Biochemist: The target is xanthine phosphoribosyltransferase, a purine salvage enzyme, and the binder is an antibody Fv.

Target: MYDKNFVSMDQMPVIVSDLVSDIDEAGISPKVIIAISKGGLIPATMISYYYDCPIVTYDPVEDCFSTNNDISSECIIVDDVIDTGNTVNSVISLLEDEFFFTKEDISRIRVASIFATRNNTIVDFYHDEISYHDSVSFEFKQFI

Starting design: VH: QITLKESGPTLVKPTQTLTLTCTFSGFSLSTRGIGVSWIRQPPGKALEWLASILANDNVLYNPSLKSRLTVTKDTSKNQVVLTMTNMDPVDTATYYCARADFNIFDYWGQGTLVTVSS VL: DIQMTQSPSSLSTSVGDRVTITCRASQDIDYELAWYQQKPGKAPKLLIYDATTLQSGVASRFSGSGSGTDFTFTISSLQPEDVATYFCQQYYHRPLTFGQGTKLEIK

Predicted starting complex, target first:
Amino acid sequence: MYDKNFVSMDQMPVIVSDLVSDIDEAGISPKVIIAISKGGLIPATMISYYYDCPIVTYDPVEDCFSTNNDISSECIIVDDVIDTGNTVNSVISLLEDEFFFTKEDISRIRVASIFATRNNTIVDFYHDEISYHDSVSFEFKQFI
Amino acid sequence: QITLKESGPTLVKPTQTLTLTCTFSGFSLSTRGIGVSWIRQPPGKALEWLASILANDNVLYNPSLKSRLTVTKDTSKNQVVLTMTNMDPVDTATYYCARADFNIFDYWGQGTLVTVSS
Amino acid sequence: DIQMTQSPSSLSTSVGDRVTITCRASQDIDYELAWYQQKPGKAPKLLIYDATTLQSGVASRFSGSGSGTDFTFTISSLQPEDVATYFCQQYYHRPLTFGQGTKLEIK
Repeated sequence: MYDKNFVSMDQMPVIVSDLVSDIDEAGISPKVIIAISKGGLIPATMISYYYDCPIVTYDPVEDCFSTNNDISSECIIVDDVIDTGNTVNSVISLLEDEFFFTKEDISRIRVASIFATRNNTIVDFYHDEISYHDSVSFEFKQFI
Repeated sequence: QITLKESGPTLVKPTQTLTLTCTFSGFSLSTRGIGVSWIRQPPGKALEWLASILANDNVLYNPSLKSRLTVTKDTSKNQVVLTMTNMDPVDTATYYCARADFNIFDYWGQGTLVTVSS
Repeated sequence: DIQMTQSPSSLSTSVGDRVTITCRASQDIDYELAWYQQKPGKAPKLLIYDATTLQSGVASRFSGSGSGTDFTFTISSLQPEDVATYFCQQYYHRPLTFGQGTKLEIK
């Protein structure tokens, strides 16, 4: 028995298909996917295959990218669940400080997640909205 | 005190490659938000941004000139080097290097006039 | 590319006068605008950034205002040492671009 906000591996292709459909409808064609480690890695990888573009990992503990290659303002930042957006804001700050992203560059950045909390202001594309009372589980996090 | 100084040839023939060196002191190119930029000013015309090199070795180029520009740094010497290929008389300008605080230029070198003439 | 258009192209006024120079961007650049002073034969000097913020060590007679596409640079009381060309620069969009300049002279 799974709660309302359980995501199985079988659901992931459907969820990502809907996300990229929304991204395409918005006229967005990313040059790179920035995955917030670790929760964002699986959805970001699936999105990067759809667009046939590079993926770069952001490490929120070390506040760094896995590589500085391929970084572009034509990007989508991906996580599994976005609540406060604090980690996304940390990615944006690093892009400003170490890539001199202009305000226009920042305006091009898009943010995607599987779940976003009801009061989020930063997520452009998400599969479903949750409240802060909701628990969320992902089958891909439960191996072992 | 922060200083920057441009050095290199003042006369270049058409089709030749220009190499300019910016030697700086008083700041580190390893600081987040700090870079070194190349900007030129043709006589009597507006300044034109050419490129910026950042702490993480990222280089940002003016797209209109990107195919002709290469910027590198030598951190052991506090130097940034601009290479510009296939020079033409329209490239005659005073070339400046400047400290970039993000995309704003708060300290400038004195500039060096490069004349491209046959 | 964002074109920066300055007005007037030149200006001649008296010491003590208020000087106003405008800069217009070809598209909305929010507040991402700087003003520079360039005296003859010298490198530009940063005066103002983020449209209104005075750079450290710059005289308080200099000020900036505006947002979006229309920006104004003001010298409240012109001094003899203010003879220079003044440039705006946008940093909202790459490539970074500069206005053509306004040459300020004293009568």

Where does the antibody sit?

Structural biologist: On an acidic helix carrying Asp97 and Glu98, the following loop around Phe100, and a helical stretch from Lys103 to Asp105. Target residues go unprefixed, H: and L: mark the heavy and light chains, and numbering is sequential along each. All structures and outcomes here come from computation, not from an assay.

Biochemist: Is H:Arg32 to Gly, together with L:Tyr92 to Trp, deleterious to binding?

Structural biologist: H:Arg32 forms salt bridges with Asp63 and Glu98, while L:Tyr92 lies against Lys103 and Glu104 and hydrogen-bonds through its backbone. Yes, the pair is predicted to be severely deleterious. No reliable pose emerges, and I cannot separate the two effects.

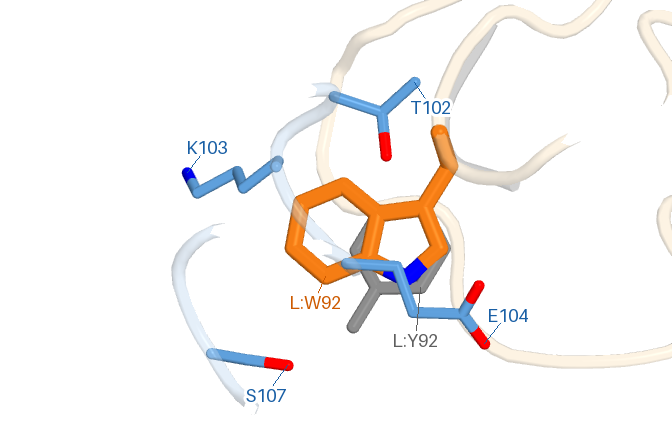
L:Tyr92 to Trp overlaid on the starting pose near Thr102, Lys103 and Glu104, with the old side chain gray, the new one orange and target residues blue. Here and below, any dashes link polar atoms that lie close in one sampled model; only those that persist from model to model count as bonds in the text.

Biochemist: Does L:His93 to Ala favour or disfavour binding?

Structural biologist: The histidine touches Glu104 and hydrogen-bonds to it. The mutation favours binding in the prediction, so this mutant becomes the current lead. Alanine still touches Glu104 without the hydrogen bond, suggesting that a compact side chain matters more here than a polar partner.

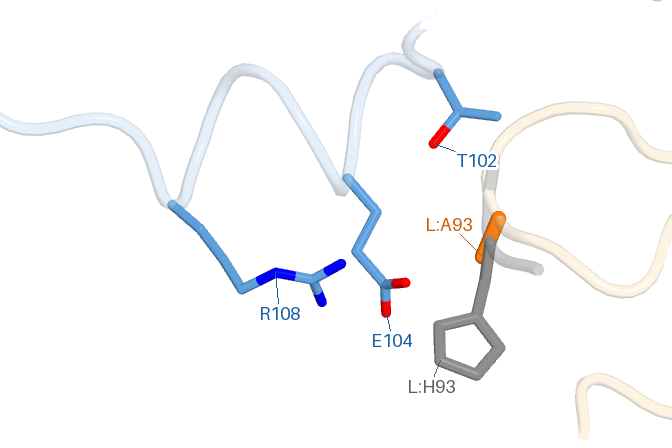
L:His93 to Ala, with Thr102, Glu104 and Arg108.

Biochemist: Does the L:Glu32 to Trp mutant bind more tightly than the current lead?

Structural biologist: The glutamate rests against Lys103. No, predicted binding is less tight. Tryptophan also reaches Lys103, but L:Asp30 loses its salt bridge and packing with that lysine. The bulky ring probably disturbs an acidic patch that suits the positive charge.

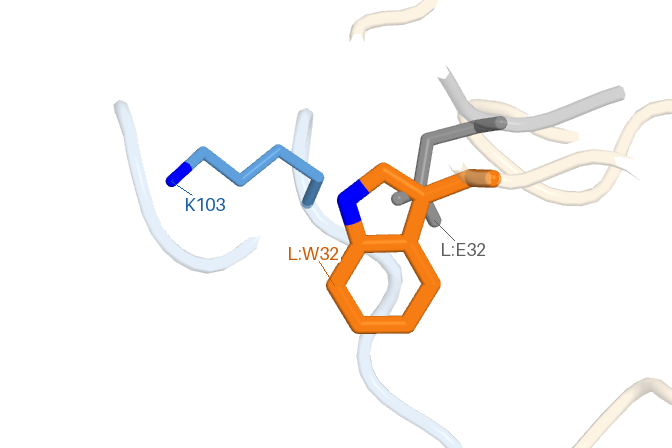
L:Glu32 to Trp beside Lys103.

Biochemist: Would H:Arg32 to Pro tighten or loosen the grip?

Structural biologist: Here the arginine pairs with Asp63 and Glu98, hydrogen-bonds to the Asp63 backbone and leans on Asp97. Proline is expected to loosen it greatly, and no dependable pose remains. This version of the interface may rely on those charge pairs, or may not accommodate proline's rigid backbone.

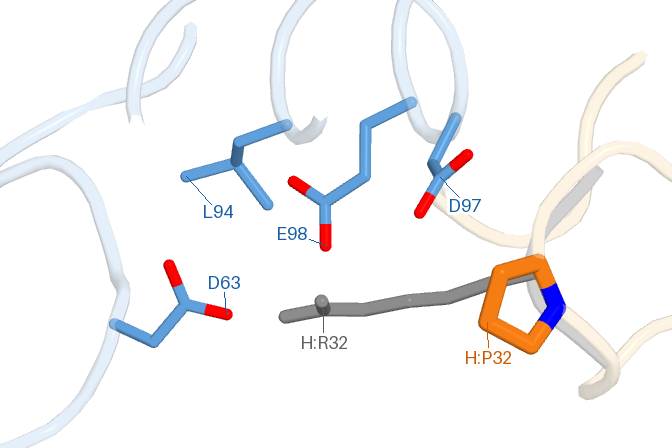
H:Arg32 to Pro overlaid on the lead's pose, near Asp63, Asp97 and Glu98.

Biochemist: Is H:Phe102 to Val, combined with L:Tyr31 to Lys, deleterious?

Structural biologist: The phenylalanine lies against Glu96 and Asp97, and L:Tyr31 has no consistent target contact. No, the pair is predicted to be highly advantageous, and both mutations enter the current lead. Valine meets Phe100, while L:Lys31 still finds no steady partner. H:Arg32 gains contact with Leu94 and L:Arg94 with Thr102, though H:Asn103 stops packing against Phe100. A small hydrophobe beside Phe100 plausibly fits better than a ring against acids, but neither mutation can be credited alone.

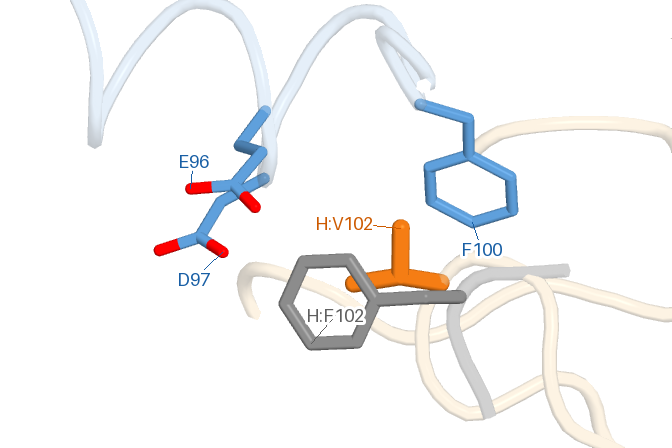
H:Phe102 to Val, with Glu96, Asp97 and Phe100.

Biochemist: Tell me whether H:Leu54 to Ile with L:Arg94 to Pro favours binding.

Structural biologist: The leucine contacts Phe99 and Phe100. The arginine pairs with Asp105, touches Thr102 and hydrogen-bonds to the Phe100 backbone. The combination strongly disfavours modelled binding, leaving no trustworthy pose. Proline cannot supply those polar bonds, which is a likely cause, although isoleucine's different branching could contribute.

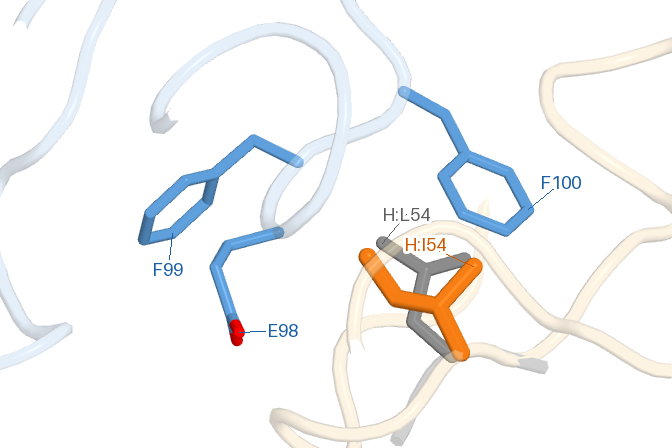
H:Leu54 to Ile overlaid on the lead's pose, near Glu98, Phe99 and Phe100.

Biochemist: H:Val102 sits against Phe100. Does mutating it to Arg give tighter binding than the current lead?

Structural biologist: No, the prediction is weaker binding. The antibody adopts a different pose, with the arginine against Thr84 and Ile122. Despite the nearby acids, a long charged side chain seems ill suited to the space beside Phe100.

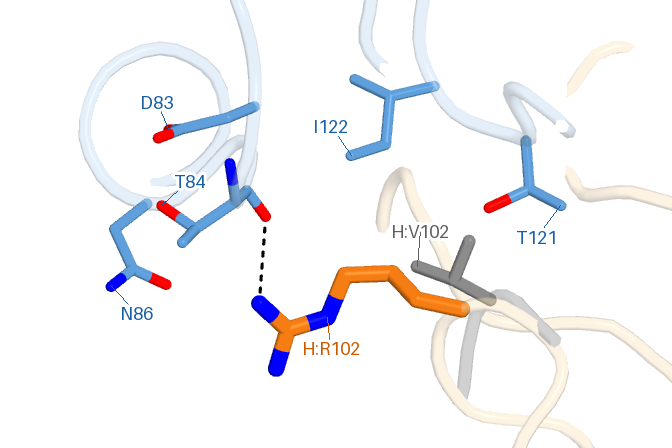
H:Val102 to Arg near Thr84 and Ile122, with the previous binder overlaid on the mutant's pose.

Biochemist: Would L:Tyr92 to Met plus L:Arg94 to Ser tighten or loosen the hold?

Structural biologist: Between them, the old residues engage Phe100 and the stretch from Thr102 to Asp105. The computed hold loosens sharply, and the antibody cannot be placed with confidence. Serine is short and uncharged, so losing the Asp105 salt bridge may be responsible, but methionine's share is unknown.

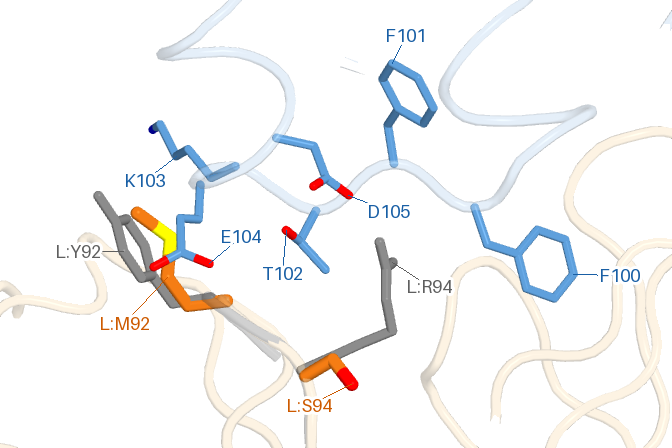
L:Tyr92 to Met and L:Arg94 to Ser overlaid on the lead's pose, along Phe100 to Asp105.

Biochemist: L:Ala93 touches Glu104. Is L:Ala93 to Tyr deleterious?

Structural biologist: Yes, markedly so in the prediction, with no convincing pose. Alanine outranks both histidine and tyrosine, so I infer that there is little room for a ring here.

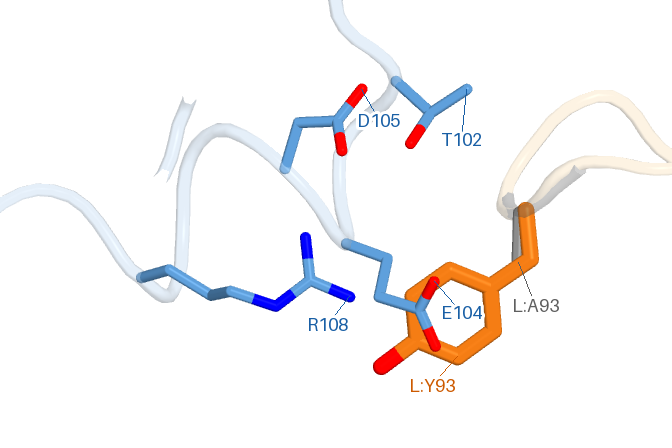
L:Ala93 to Tyr overlaid on the lead's pose, near Glu104, Asp105 and Arg108.

Biochemist: Does H:Val102 to Gly favour or disfavour binding?

Structural biologist: Valine supplies a nonpolar contact with Phe100. Glycine is predicted to disfavour binding heavily, and the complex has no well-defined pose. Removing the side chain probably sacrifices that packing and may make the loop too flexible.

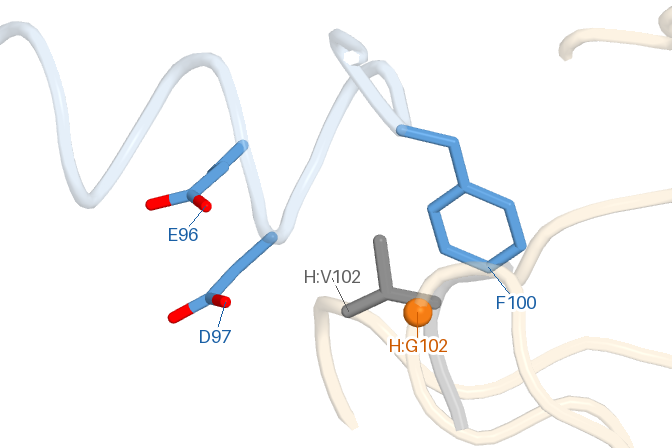
H:Val102 to Gly overlaid on the lead's pose, near Glu96, Asp97 and Phe100.

Biochemist: Take H:Arg32 to Pro again, now on the current lead. Does that mutant bind more tightly?

Structural biologist: The arginine now forms salt bridges with Asp63 and Asp97 and lies against Leu94. No, the mutant is predicted to bind about as tightly, so the lead keeps arginine. Proline rests against Glu98. Since the same mutation is very costly without H:Val102 and L:Lys31, that pair seems to make the interface less dependent on this position.

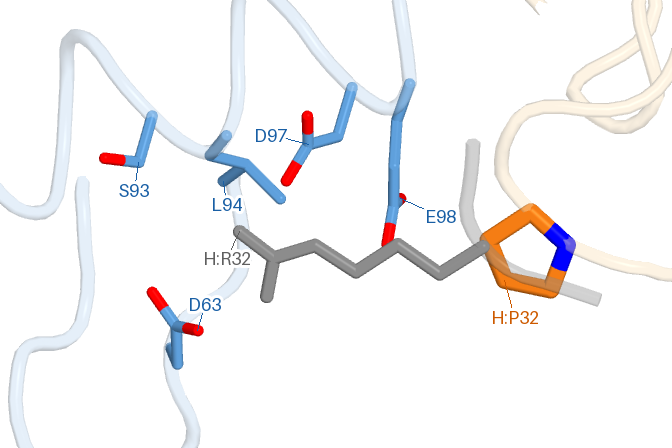
H:Arg32 to Pro, with Asp63, Leu94, Asp97 and Glu98.

Biochemist: Would H:Leu54 to Ala tighten or loosen the grip?

Structural biologist: Leucine touches both Phe99 and Phe100. Alanine is expected to tighten it, and joins the current lead. It keeps only the Phe100 contact, but H:Ser52 now packs against Phe100, H:Asn56 against Glu98 and H:Asn58 against Phe99. Trimming one side chain apparently lets the whole loop settle closer.

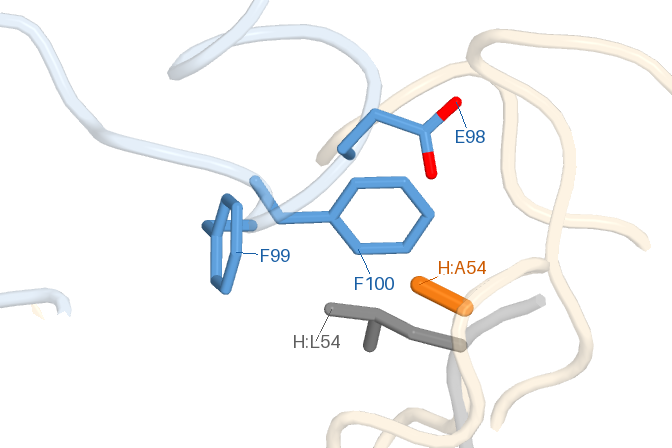
H:Leu54 to Ala, with Glu98, Phe99 and Phe100.

Biochemist: Is H:Gly35 to Leu deleterious to binding?

Structural biologist: The glycine only grazes Phe100. Yes, the predicted penalty is large. Leucine and H:Asn58 both gain contact with Phe100, but H:Val102 loses it. The hydrogen bonds from H:Gly33 to the Asp97 backbone and from H:Asn103 to the Phe100 backbone also disappear. The added bulk probably wedges the target out of position.

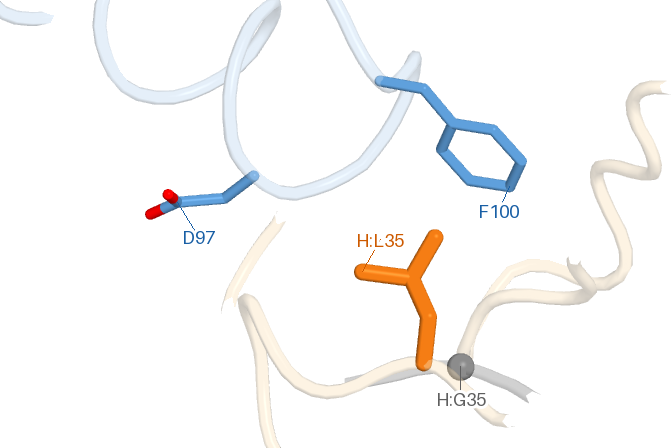
H:Gly35 to Leu, with Asp97 and Phe100.

Biochemist: Do L:Tyr91 to Trp and L:Tyr92 to Phe together favour or disfavour binding?

Structural biologist: L:Tyr91 just brushes Thr102 and Lys103. L:Tyr92 lies against Lys103 and Glu104, with backbone hydrogen bonds to Thr102 and Glu104. The pair disfavours computed binding. The new residues make the same contacts, so these do not explain the decline.

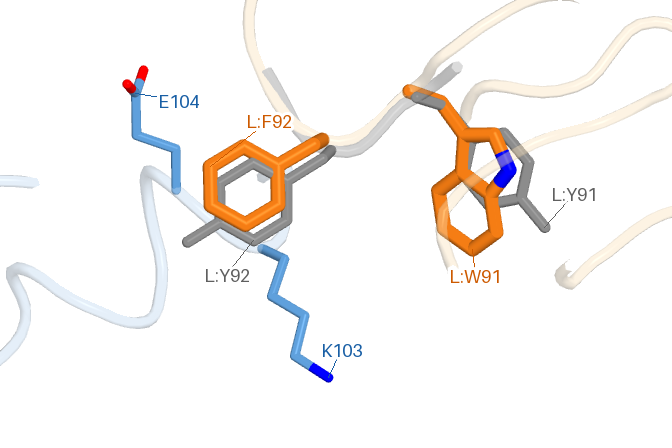
L:Tyr91 to Trp and L:Tyr92 to Phe, with Lys103 and Glu104.

Biochemist: Does the H:Asn103 to Val mutant bind more tightly than the current lead?

Structural biologist: The asparagine hydrogen-bonds to the Phe100 backbone. No, it is modelled as binding less tightly. Valine only skims Phe100 and Thr102. Its side chain cannot hydrogen-bond, and it seems to offer too little packing in exchange.

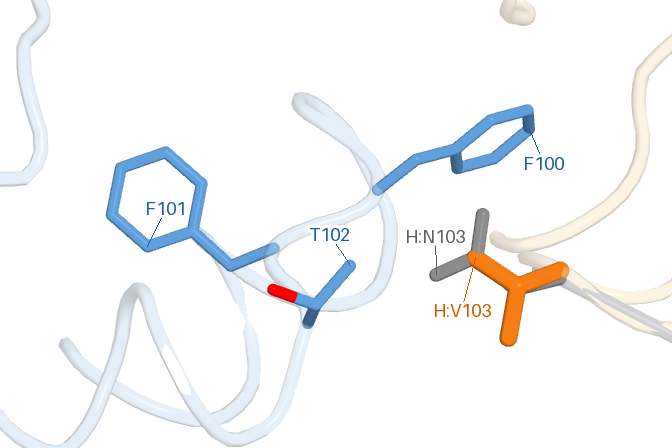
H:Asn103 to Val, with Phe100, Phe101 and Thr102.

Biochemist: Would H:Arg32 to Lys with L:Tyr92 to Gln tighten or loosen the grip?

Structural biologist: The arginine pairs with Asp63 and Asp97, hydrogen-bonds to Ser93 and touches Leu94, while the tyrosine lies along Lys103 and Glu104. The predicted grip loosens. Lysine retains only the Asp63 salt bridge and packing against Asp97. Glutamine keeps the backbone bonds and the Lys103 contact but stops packing against Glu104, and H:Asn56 loses its packing with Glu98. Several small losses may add up, though neither mutation is isolated.

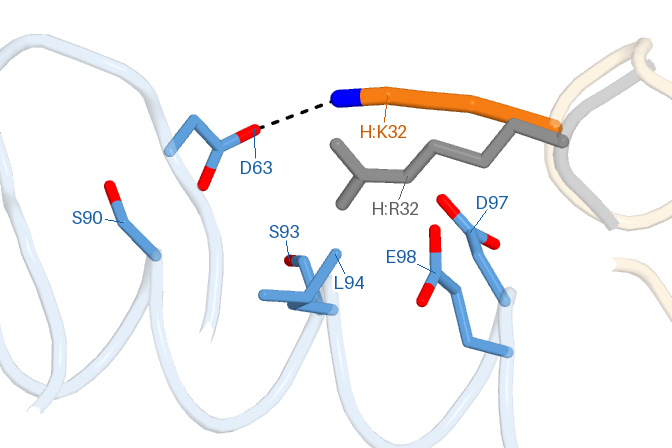
H:Arg32 to Lys, with Asp63, Ser93, Leu94 and Asp97.

Biochemist: Which design ranks highest overall?

Structural biologist: The one carrying L:His93 to Ala, H:Phe102 to Val, L:Tyr31 to Lys and H:Leu54 to Ala. Its predicted binding is far better than the starting design's, and its interface is modelled with confidence.

Its sequence: VH: QITLKESGPTLVKPTQTLTLTCTFSGFSLSTRGIGVSWIRQPPGKALEWLASIAANDNVLYNPSLKSRLTVTKDTSKNQVVLTMTNMDPVDTATYYCARADVNIFDYWGQGTLVTVSS VL: DIQMTQSPSSLSTSVGDRVTITCRASQDIDKELAWYQQKPGKAPKLLIYDATTLQSGVASRFSGSGSGTDFTFTISSLQPEDVATYFCQQYYARPLTFGQGTKLEIK

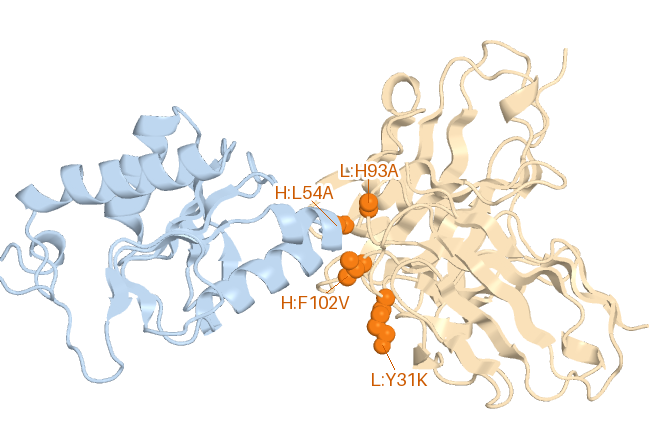
The whole final complex, with the target pale blue, the binder pale orange and side chains that differ from the start as orange spheres.

Biochemist: So what does this target want from a binder?

Structural biologist: The predictions favour a close fit around Phe100, lined by H:Ser52, H:Ala54, H:Leu60 and H:Val102. Modest side chains do best: glycine over leucine at H:35, alanine over leucine at H:54, and valine over glycine or arginine at H:102. The Phe100 backbone takes hydrogen bonds from H:Asn103 and L:Arg94, and the Asp97 backbone bonds with H:Gly33.

Around that centre they favour complementary charges, with L:Asp30 and L:Glu32 beside Lys103, L:Arg94 facing Asp105, and H:Arg32 facing Asp63 and Asp97, although proline matches that last arginine in one background. They also prefer alanine at L:93 and retain tyrosine at L:92, though the evidence for L:92 and L:94 comes only from double mutants.

They argue against bulk at H:35, rings at L:32 or L:93, and a nonpolar replacement for H:Asn103. A larger side chain can gain a contact of its own while costing its neighbours theirs.